The target is a DUF7734 domain-containing protein from an unclassified Pseudanabaena.

Target sequence: MVRGICQRLEEYSIKYPQEVLFVRLEADGHFDEVAIFKGFSSSLMHPTAFDPDMPVIPDDAKILEVDRAKAPYNPKVPEYIERNITWAQFKKKMAKAGIKI

Starting nanobody, numbered sequentially along the chain: QVQLVESGGGLVQPGGSLRLSCAASRSIDEFLSTGWYRQAPGKERESVASHNHWGSTYYADSVKGRFTISRDNAKNTVYLQMNSLKPEDTAVYYCTTIDFADIKRSWGQGTQVTVSS

Computed backbone of the complex, before any changes:
């Protein structure tokens, strides 16, 4: 089974339930930011339809940056683990965590 | 659970204005994103406007320059000011939020906006 970008990021978030990921991306000519936590993804700018078969992050999206924050996230007092991680750097973290790239 | 209650919809003539309100049962500072969707009969649901915690806003191309999202933190309310309304803006408008604690989206029940002569 081929897993897309969104599914792999969700897998990471299941393995690390103490973290929230913020993923900044470009798809279809628009910027978006997606929050990922415990296997769930939510677009912060382009609310998704109620279709569980469609990924929140399209497979052809260009990932710009990833932030790792401590869960539960509190925007008034955010606690970031790492900020502005490149996609290449985050792929290495997923590989070290045993997530197939 | 957050409760979202929309108001301010109705019948309006082309070129008119409406202001939609969405009262939240919790402080809007507790949301990563707040926004408005709409769905016209026979069409897919589309995002209209949103505001994220970082201060960024999104507007659909079809509403840019005519609609403005805003908020009043003291009233826990999100607004959509809709100016220069057109018949194609006719839709049910939904308020939506993403809670920072569980990263899950919540929806209001919707308010009907009808733009007709």
């Amino acid at each position: 089974m081929v897993r897309g970008i969104c599914q792999r990021l969700e897998e990471y978030s299941i393995k690390y339930p103490q973290e929230v990921l913020f993923v900044r991306l470009e798809a279809d000519g628009h910027f978006d930011e997606v929050a990922i936590f415990k296997g769930f993804s939510s677009s912060l700018m382009h609310p998704t339809a109620f279709d569980p078969d469609m990924p929140v992050i399209p497979d052809d999206a260009k990932i710009l940056e990833v932030d790792r924050a401590k869960a539960p996230y509190n925007p008034k007092v955010p606690e970031y683990i790492e900020r502005n991680i490149t996609w290449a750097q985050f792929k290495k973290k997923m590989a070290k965590a045993g997530i197939k790239i | 659970q957050v409760q979202l209650v929309e108001s301010g919809g109705g019948l309006v003539q082309p070129g008119g204005s409406l202001r939609l309100s969405c009262a939240a049962s919790r402080s809007i500072d507790e949301f990563l994103s707040t926004g408005w969707y709409r769905q016209a009969p026979g069409k897919e649901r589309e995002s209209v406007a949103s505001h994220n915690h970082w201060g960024s806003t999104y507007y659909a191309d079809s509403v840019k320059g005519r609609f403005t999202i805003s908020r009043d933190n003291a009233k826990n309310t999100v607004y959509l000011q809709m100016n220069s309304l057109k018949p194609e803006d006719t839709a049910v408008y939904y308020c939506t939020t993403i809670d920072f604690a569980d990263i899950k989206r919540s929806w209001g029940q919707g308010t009907q906006v009808t733009v007709s002569s």

All structures and substitution effects described here come from computational predictions, not from measurements.

Round 1 puts valine in place of Ile98, a CDR3 residue that rests against the target's Ser42 and Leu44. The substitution is predicted to be beneficial, and this variant becomes the reference, the design that later rounds build on and are compared with. Valine keeps both contacts, and the binder's Asn52 now meets target Met45. A shorter branched side chain may let the neighboring surfaces settle closer.

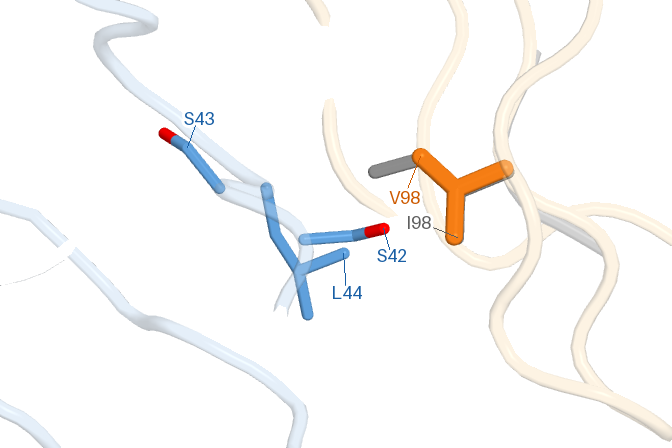
Valine (orange) in place of Ile98 (gray) is shown beside target Ser42, Ser43 and Leu44 (blue). These views use one predicted model apiece and draw its polar contacts as dashes; the discussion ignores those that don't recur across predictions.

Round 2 makes two CDR2 substitutions: aspartate in place of Ser50, which hydrogen-bonds to the backbone of target Met45, and asparagine in place of Tyr58, which packs against and hydrogen-bonds to target His46. Together they are predicted to be deleterious. Asp50 touches Met45 without the hydrogen bond, while Asn58 leaves His46 and only grazes Met45. Either loss could be responsible.

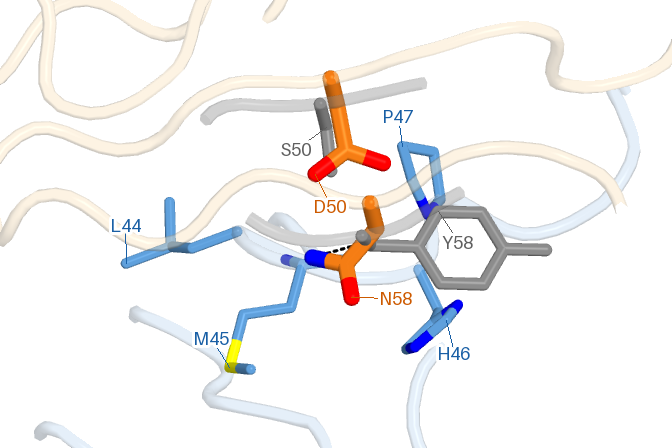
Aspartate in place of Ser50 and asparagine in place of Tyr58 appear with target Met45 and His46.

Round 3 tries asparagine in place of Ser56, a CDR2 residue lying against target Met45. The predicted effect is neutral, so the reference stands. Asparagine also reaches Met45, suggesting that either small polar side chain will serve.

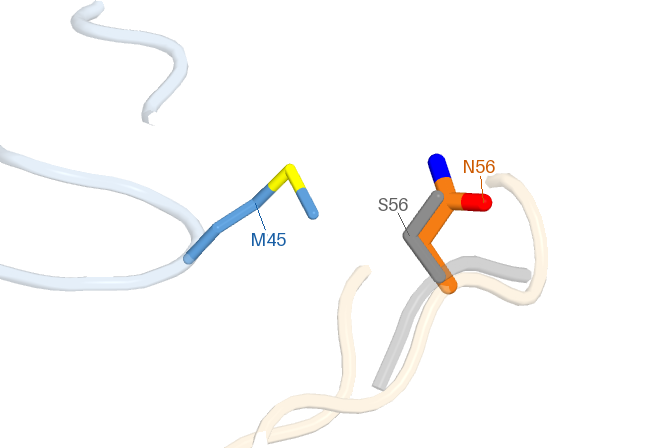
Asparagine in place of Ser56 is drawn beside target Met45.

In round 4, arginine goes in place of Lys104, which leans on target Phe40 from CDR3. This is predicted to be neutral, and lysine stays. Arginine preserves the contact, probably because both residues can lay a long hydrocarbon stem against the ring.

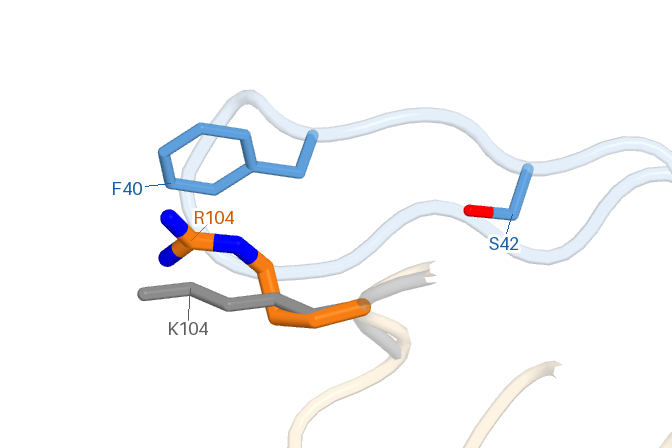
Arginine in place of Lys104 is shown with target Phe40 and Ser42.

Round 5 introduces leucine in place of Asp102, a CDR3 residue that just brushes target Phe37. The prediction is neutral, and leucine is not kept. It too only skims the ring, so this position seems too peripheral to reward added hydrophobicity.

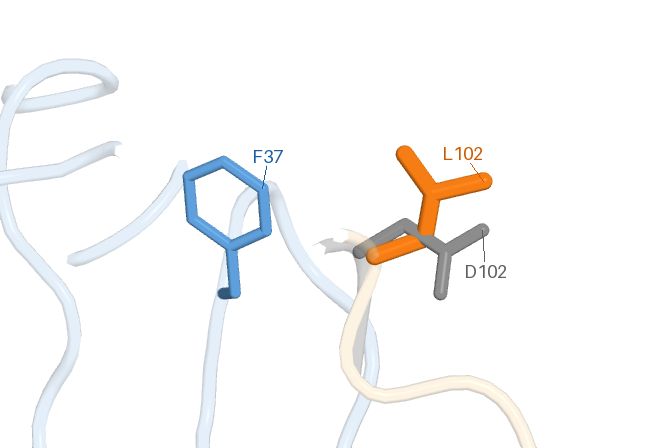
Leucine in place of Asp102 appears near target Phe37.

Round 6 puts phenylalanine in place of His53, which sits against target Pro75 from CDR2. Predicted to be beneficial, it joins Val98 in the reference. Phe53 covers both Pro75 and Lys76 of the target, while binder Leu32 gains Pro75 and binder Trp54 trades target Glu33 for Tyr73. The larger, less polar ring plausibly suits the nonpolar surface of a proline and a lysine stem.

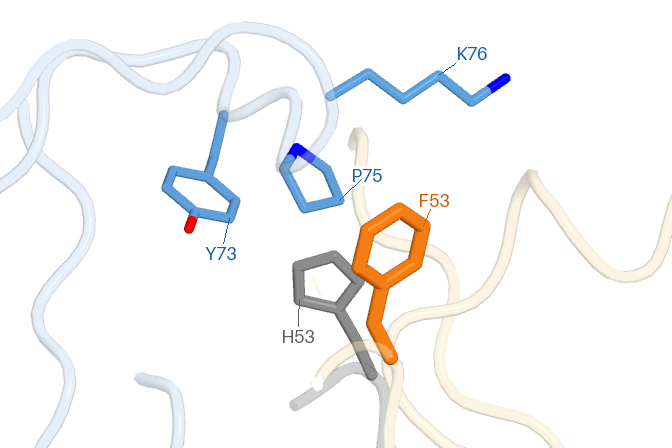
Phenylalanine in place of His53 is shown with target Tyr73, Pro75 and Lys76.

Round 7 tests threonine in place of Ile103. This CDR3 isoleucine nestles against Val20, Ala35 and Phe37 on the target's strands, and its backbone hydrogen-bonds to target Ser42. The substitution is predicted to be strongly deleterious. Threonine keeps all of these except Val20, but it brings a hydroxyl into a hydrophobic patch, where shedding water is likely to be costly.

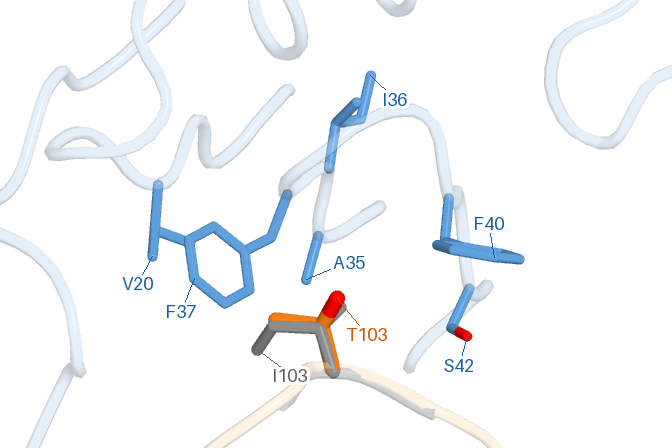
Threonine in place of Ile103 is drawn with target Val20, Ala35, Phe37 and Ser42.

Round 8 puts glycine in place of Ser56, removing the side chain next to target Met45. The outcome is predicted to be neutral, and serine remains. Glycine makes no lasting contact, while elsewhere binder Asp29 forms a salt bridge with target Lys76. The serine's contact appears dispensable.

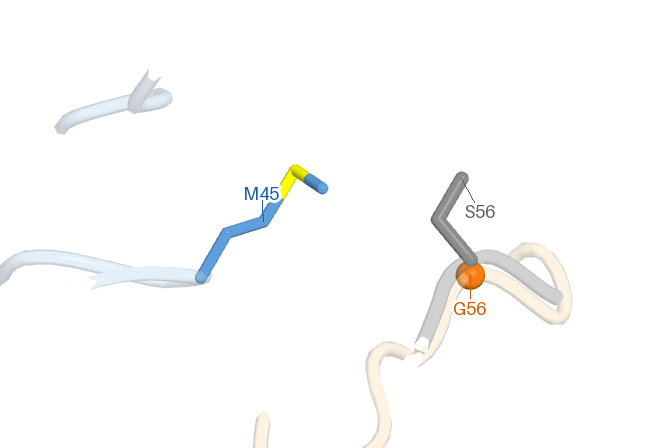
Glycine in place of Ser56 is shown near target Met45.

Round 9 tries valine in place of Ile103, at the patch formed by target Val20, Ala35 and Phe37. It is predicted to be neutral, and the reference keeps isoleucine. Like threonine, valine loses Val20 and retains the other contacts. Since the two are nearly the same shape, threonine's penalty probably comes from polarity rather than from that lost contact.

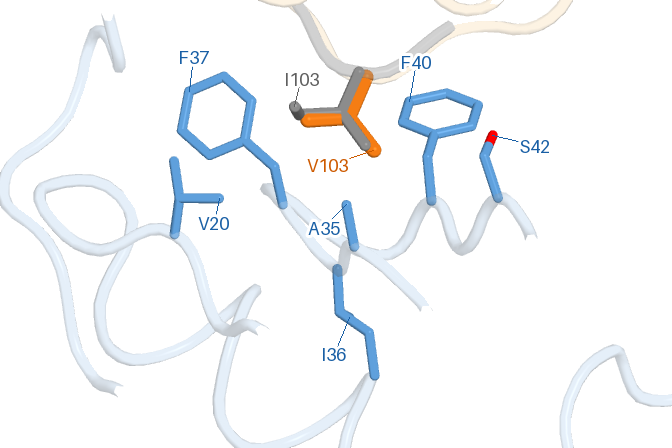
Valine in place of Ile103 appears with target Val20, Ala35, Phe37 and Ser42.

Round 10 combines valine in place of Leu32 with asparagine in place of Ser50. From CDR1, Leu32 spans target Phe22, Leu44, Tyr73 and Pro75, while Ser50 bonds to the target's Met45 backbone. A strongly deleterious effect is predicted. Val32 reaches only Leu44, whereas Asn50 keeps the hydrogen bond and adds packing against target Met45 and Pro47. The lost hydrophobic reach is a plausible cause, although neither substitution is tested alone.

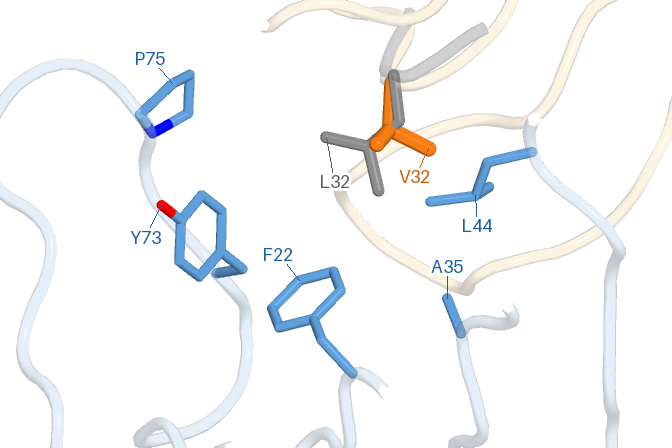
Valine in place of Leu32 is shown with target Phe22, Leu44, Tyr73 and Pro75.

Round 11 pairs aspartate in place of Phe53, which covers target Pro75 and Lys76, with asparagine in place of Tyr58, which lies along target Met45, His46 and Pro47. The pair is predicted to be strongly deleterious. Asp53 retains only Pro75, and Asn58 only Met45. Exchanging two aromatic rings for short polar groups probably removes too much packing, though their shares cannot be separated.

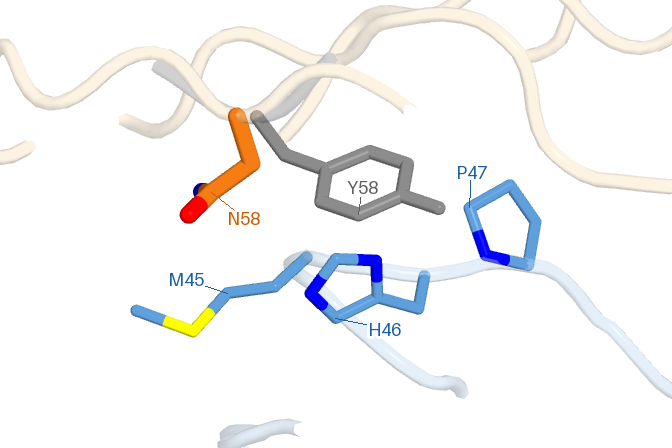
Asparagine in place of Tyr58 is drawn beside target Met45, His46 and Pro47.

Round 12 puts phenylalanine in place of Thr57, a CDR2 residue in glancing contact with target Met45. The change is predicted to be neutral and is set aside. Even the large ring hardly reaches Met45, suggesting that this position is poorly placed to add packing.

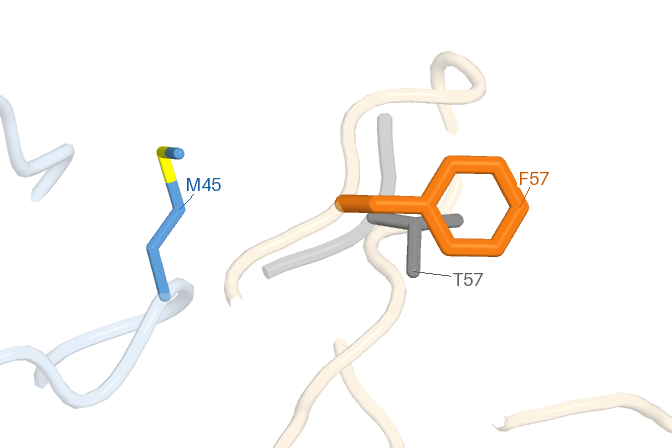
Phenylalanine in place of Thr57 appears near target Met45.

Round 13 introduces threonine in place of both Asp102 and Arg105 in CDR3. The aspartate skims target Phe37, and the arginine hydrogen-bonds to the backbone of target Ser43. This combination is predicted to be strongly beneficial, and both threonines enter the reference. Thr102 still only brushes Phe37, while Thr105 makes backbone and side-chain hydrogen bonds to target Ser42. The binder's Tyr37 and Thr96 also gain target Thr48, and its Ile103 gains target Ile36. A compact hydrogen-bonding residue may seat CDR3 more closely against the strand, but the benefit can be assigned only to the pair.

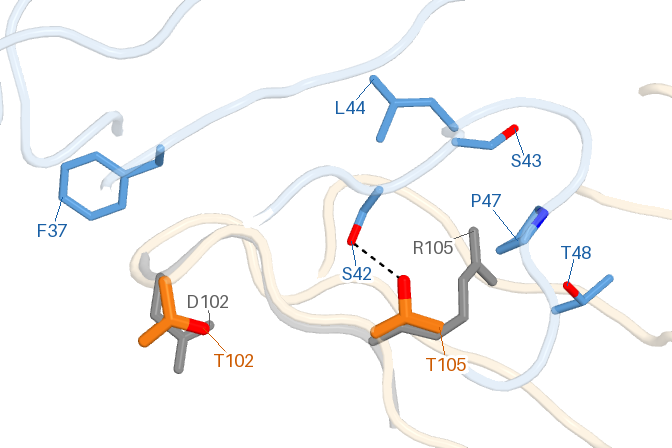
Threonines in place of Asp102 and Arg105 are shown with target Phe37, Ser42, Ser43 and Thr48.

Round 14 tests leucine in place of Ile103, which now contacts target Val20, Ala35, Ile36 and Phe37 and bonds to Ser42. The prediction is strongly deleterious. The complex cannot be modelled reliably, so there are no contacts to explain the result. Given that valine was tolerated, the site may prefer a nonpolar side chain branched at the beta carbon, next to the backbone.

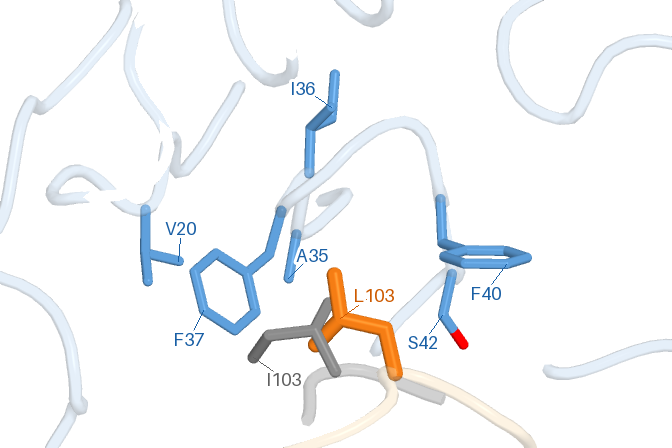
Leucine in place of Ile103 is drawn with target Val20, Ala35, Ile36 and Phe37.

In round 15, tyrosine goes in place of Val98, which rests on target Ser42 and Leu44. It is predicted to be strongly deleterious. No dependable binding arrangement emerges, leaving the cause uncertain. A tight space would fit both this result and the earlier preference for valine over isoleucine.

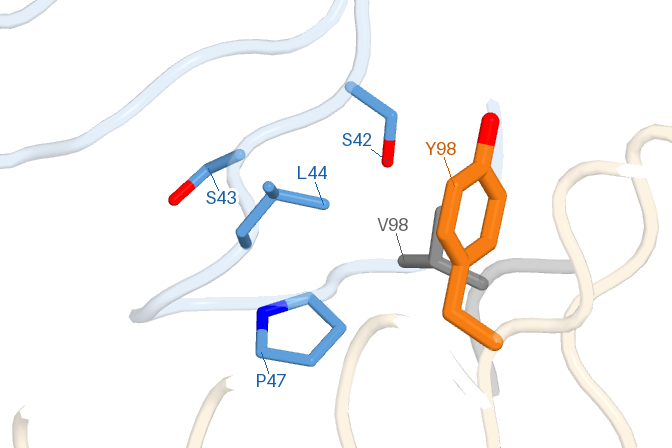
Tyrosine in place of Val98 appears with target Ser42, Leu44 and Pro47.

Round 16 combines leucine in place of Ile103, on the target's hydrophobic strand patch, with lysine in place of Thr105, the partner of target Ser42. Together they are predicted to be strongly deleterious. Leu103 loses target Val20, and Lys105 gives up the hydrogen bonds, only grazing target Ser42, Pro47 and Thr48. Leucine alone already carries a large penalty, so the lysine's own cost is unclear.

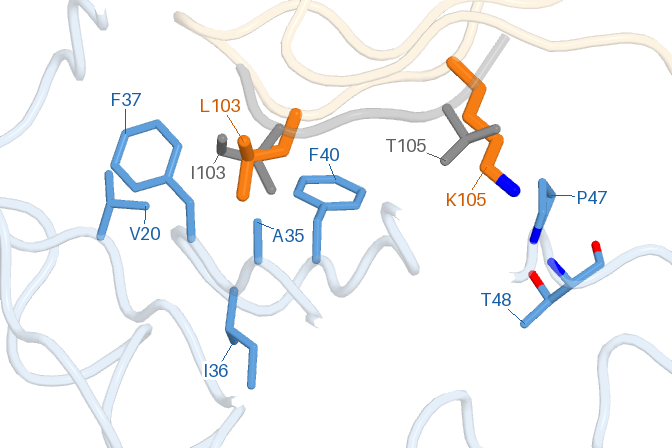
Leucine in place of Ile103 and lysine in place of Thr105 are shown with target Val20, Phe37, Pro47 and Thr48.

The best design overall is the reference from round 13, carrying Phe53, Val98, Thr102 and Thr105. It is predicted to be a large improvement on the starting nanobody, and its interface is modelled with confidence.

Final sequence: QVQLVESGGGLVQPGGSLRLSCAASRSIDEFLSTGWYRQAPGKERESVASHNFWGSTYYADSVKGRFTISRDNAKNTVYLQMNSLKPEDTAVYYCTTVDFATIKTSWGQGTQVTVSS

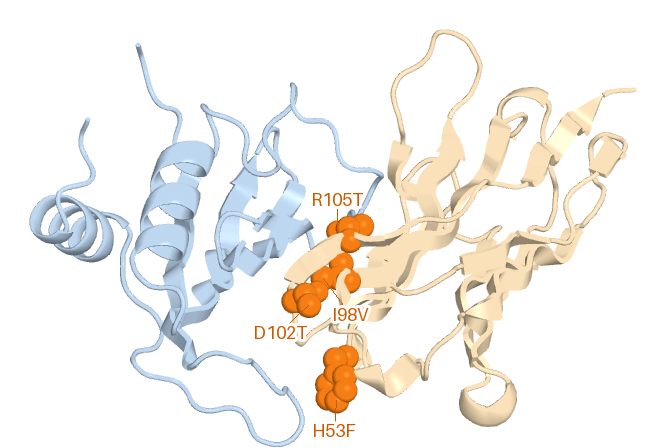
The final complex shows the target in pale blue and the binder in pale orange, with substituted side chains as orange spheres.

Against this target, the predictions favor closely fitted nonpolar side chains supported by hydrogen bonds. In the binder's CDR3, that means isoleucine or valine at 103 against target Ala35 and Phe37, a compact valine at 98 beside target Leu44, and the threonine pair at 102 and 105, with the latter bonding to target Ser42. In CDR2, they favor phenylalanine at 53 over target Pro75 and Lys76. Paired substitutions also argue, less directly, for keeping binder Leu32 against target Phe22 and Tyr73, binder Ser50 on the target's Met45 backbone, and binder Tyr58 against target His46.

Binder positions 56, 57 and 104 tolerate the substitutions tried but gain nothing from them. The predictions disfavor threonine or leucine at 103, a bulky ring at 98, and combinations that shorten Leu32 or replace the CDR2 rings at 53 and 58 with small polar residues.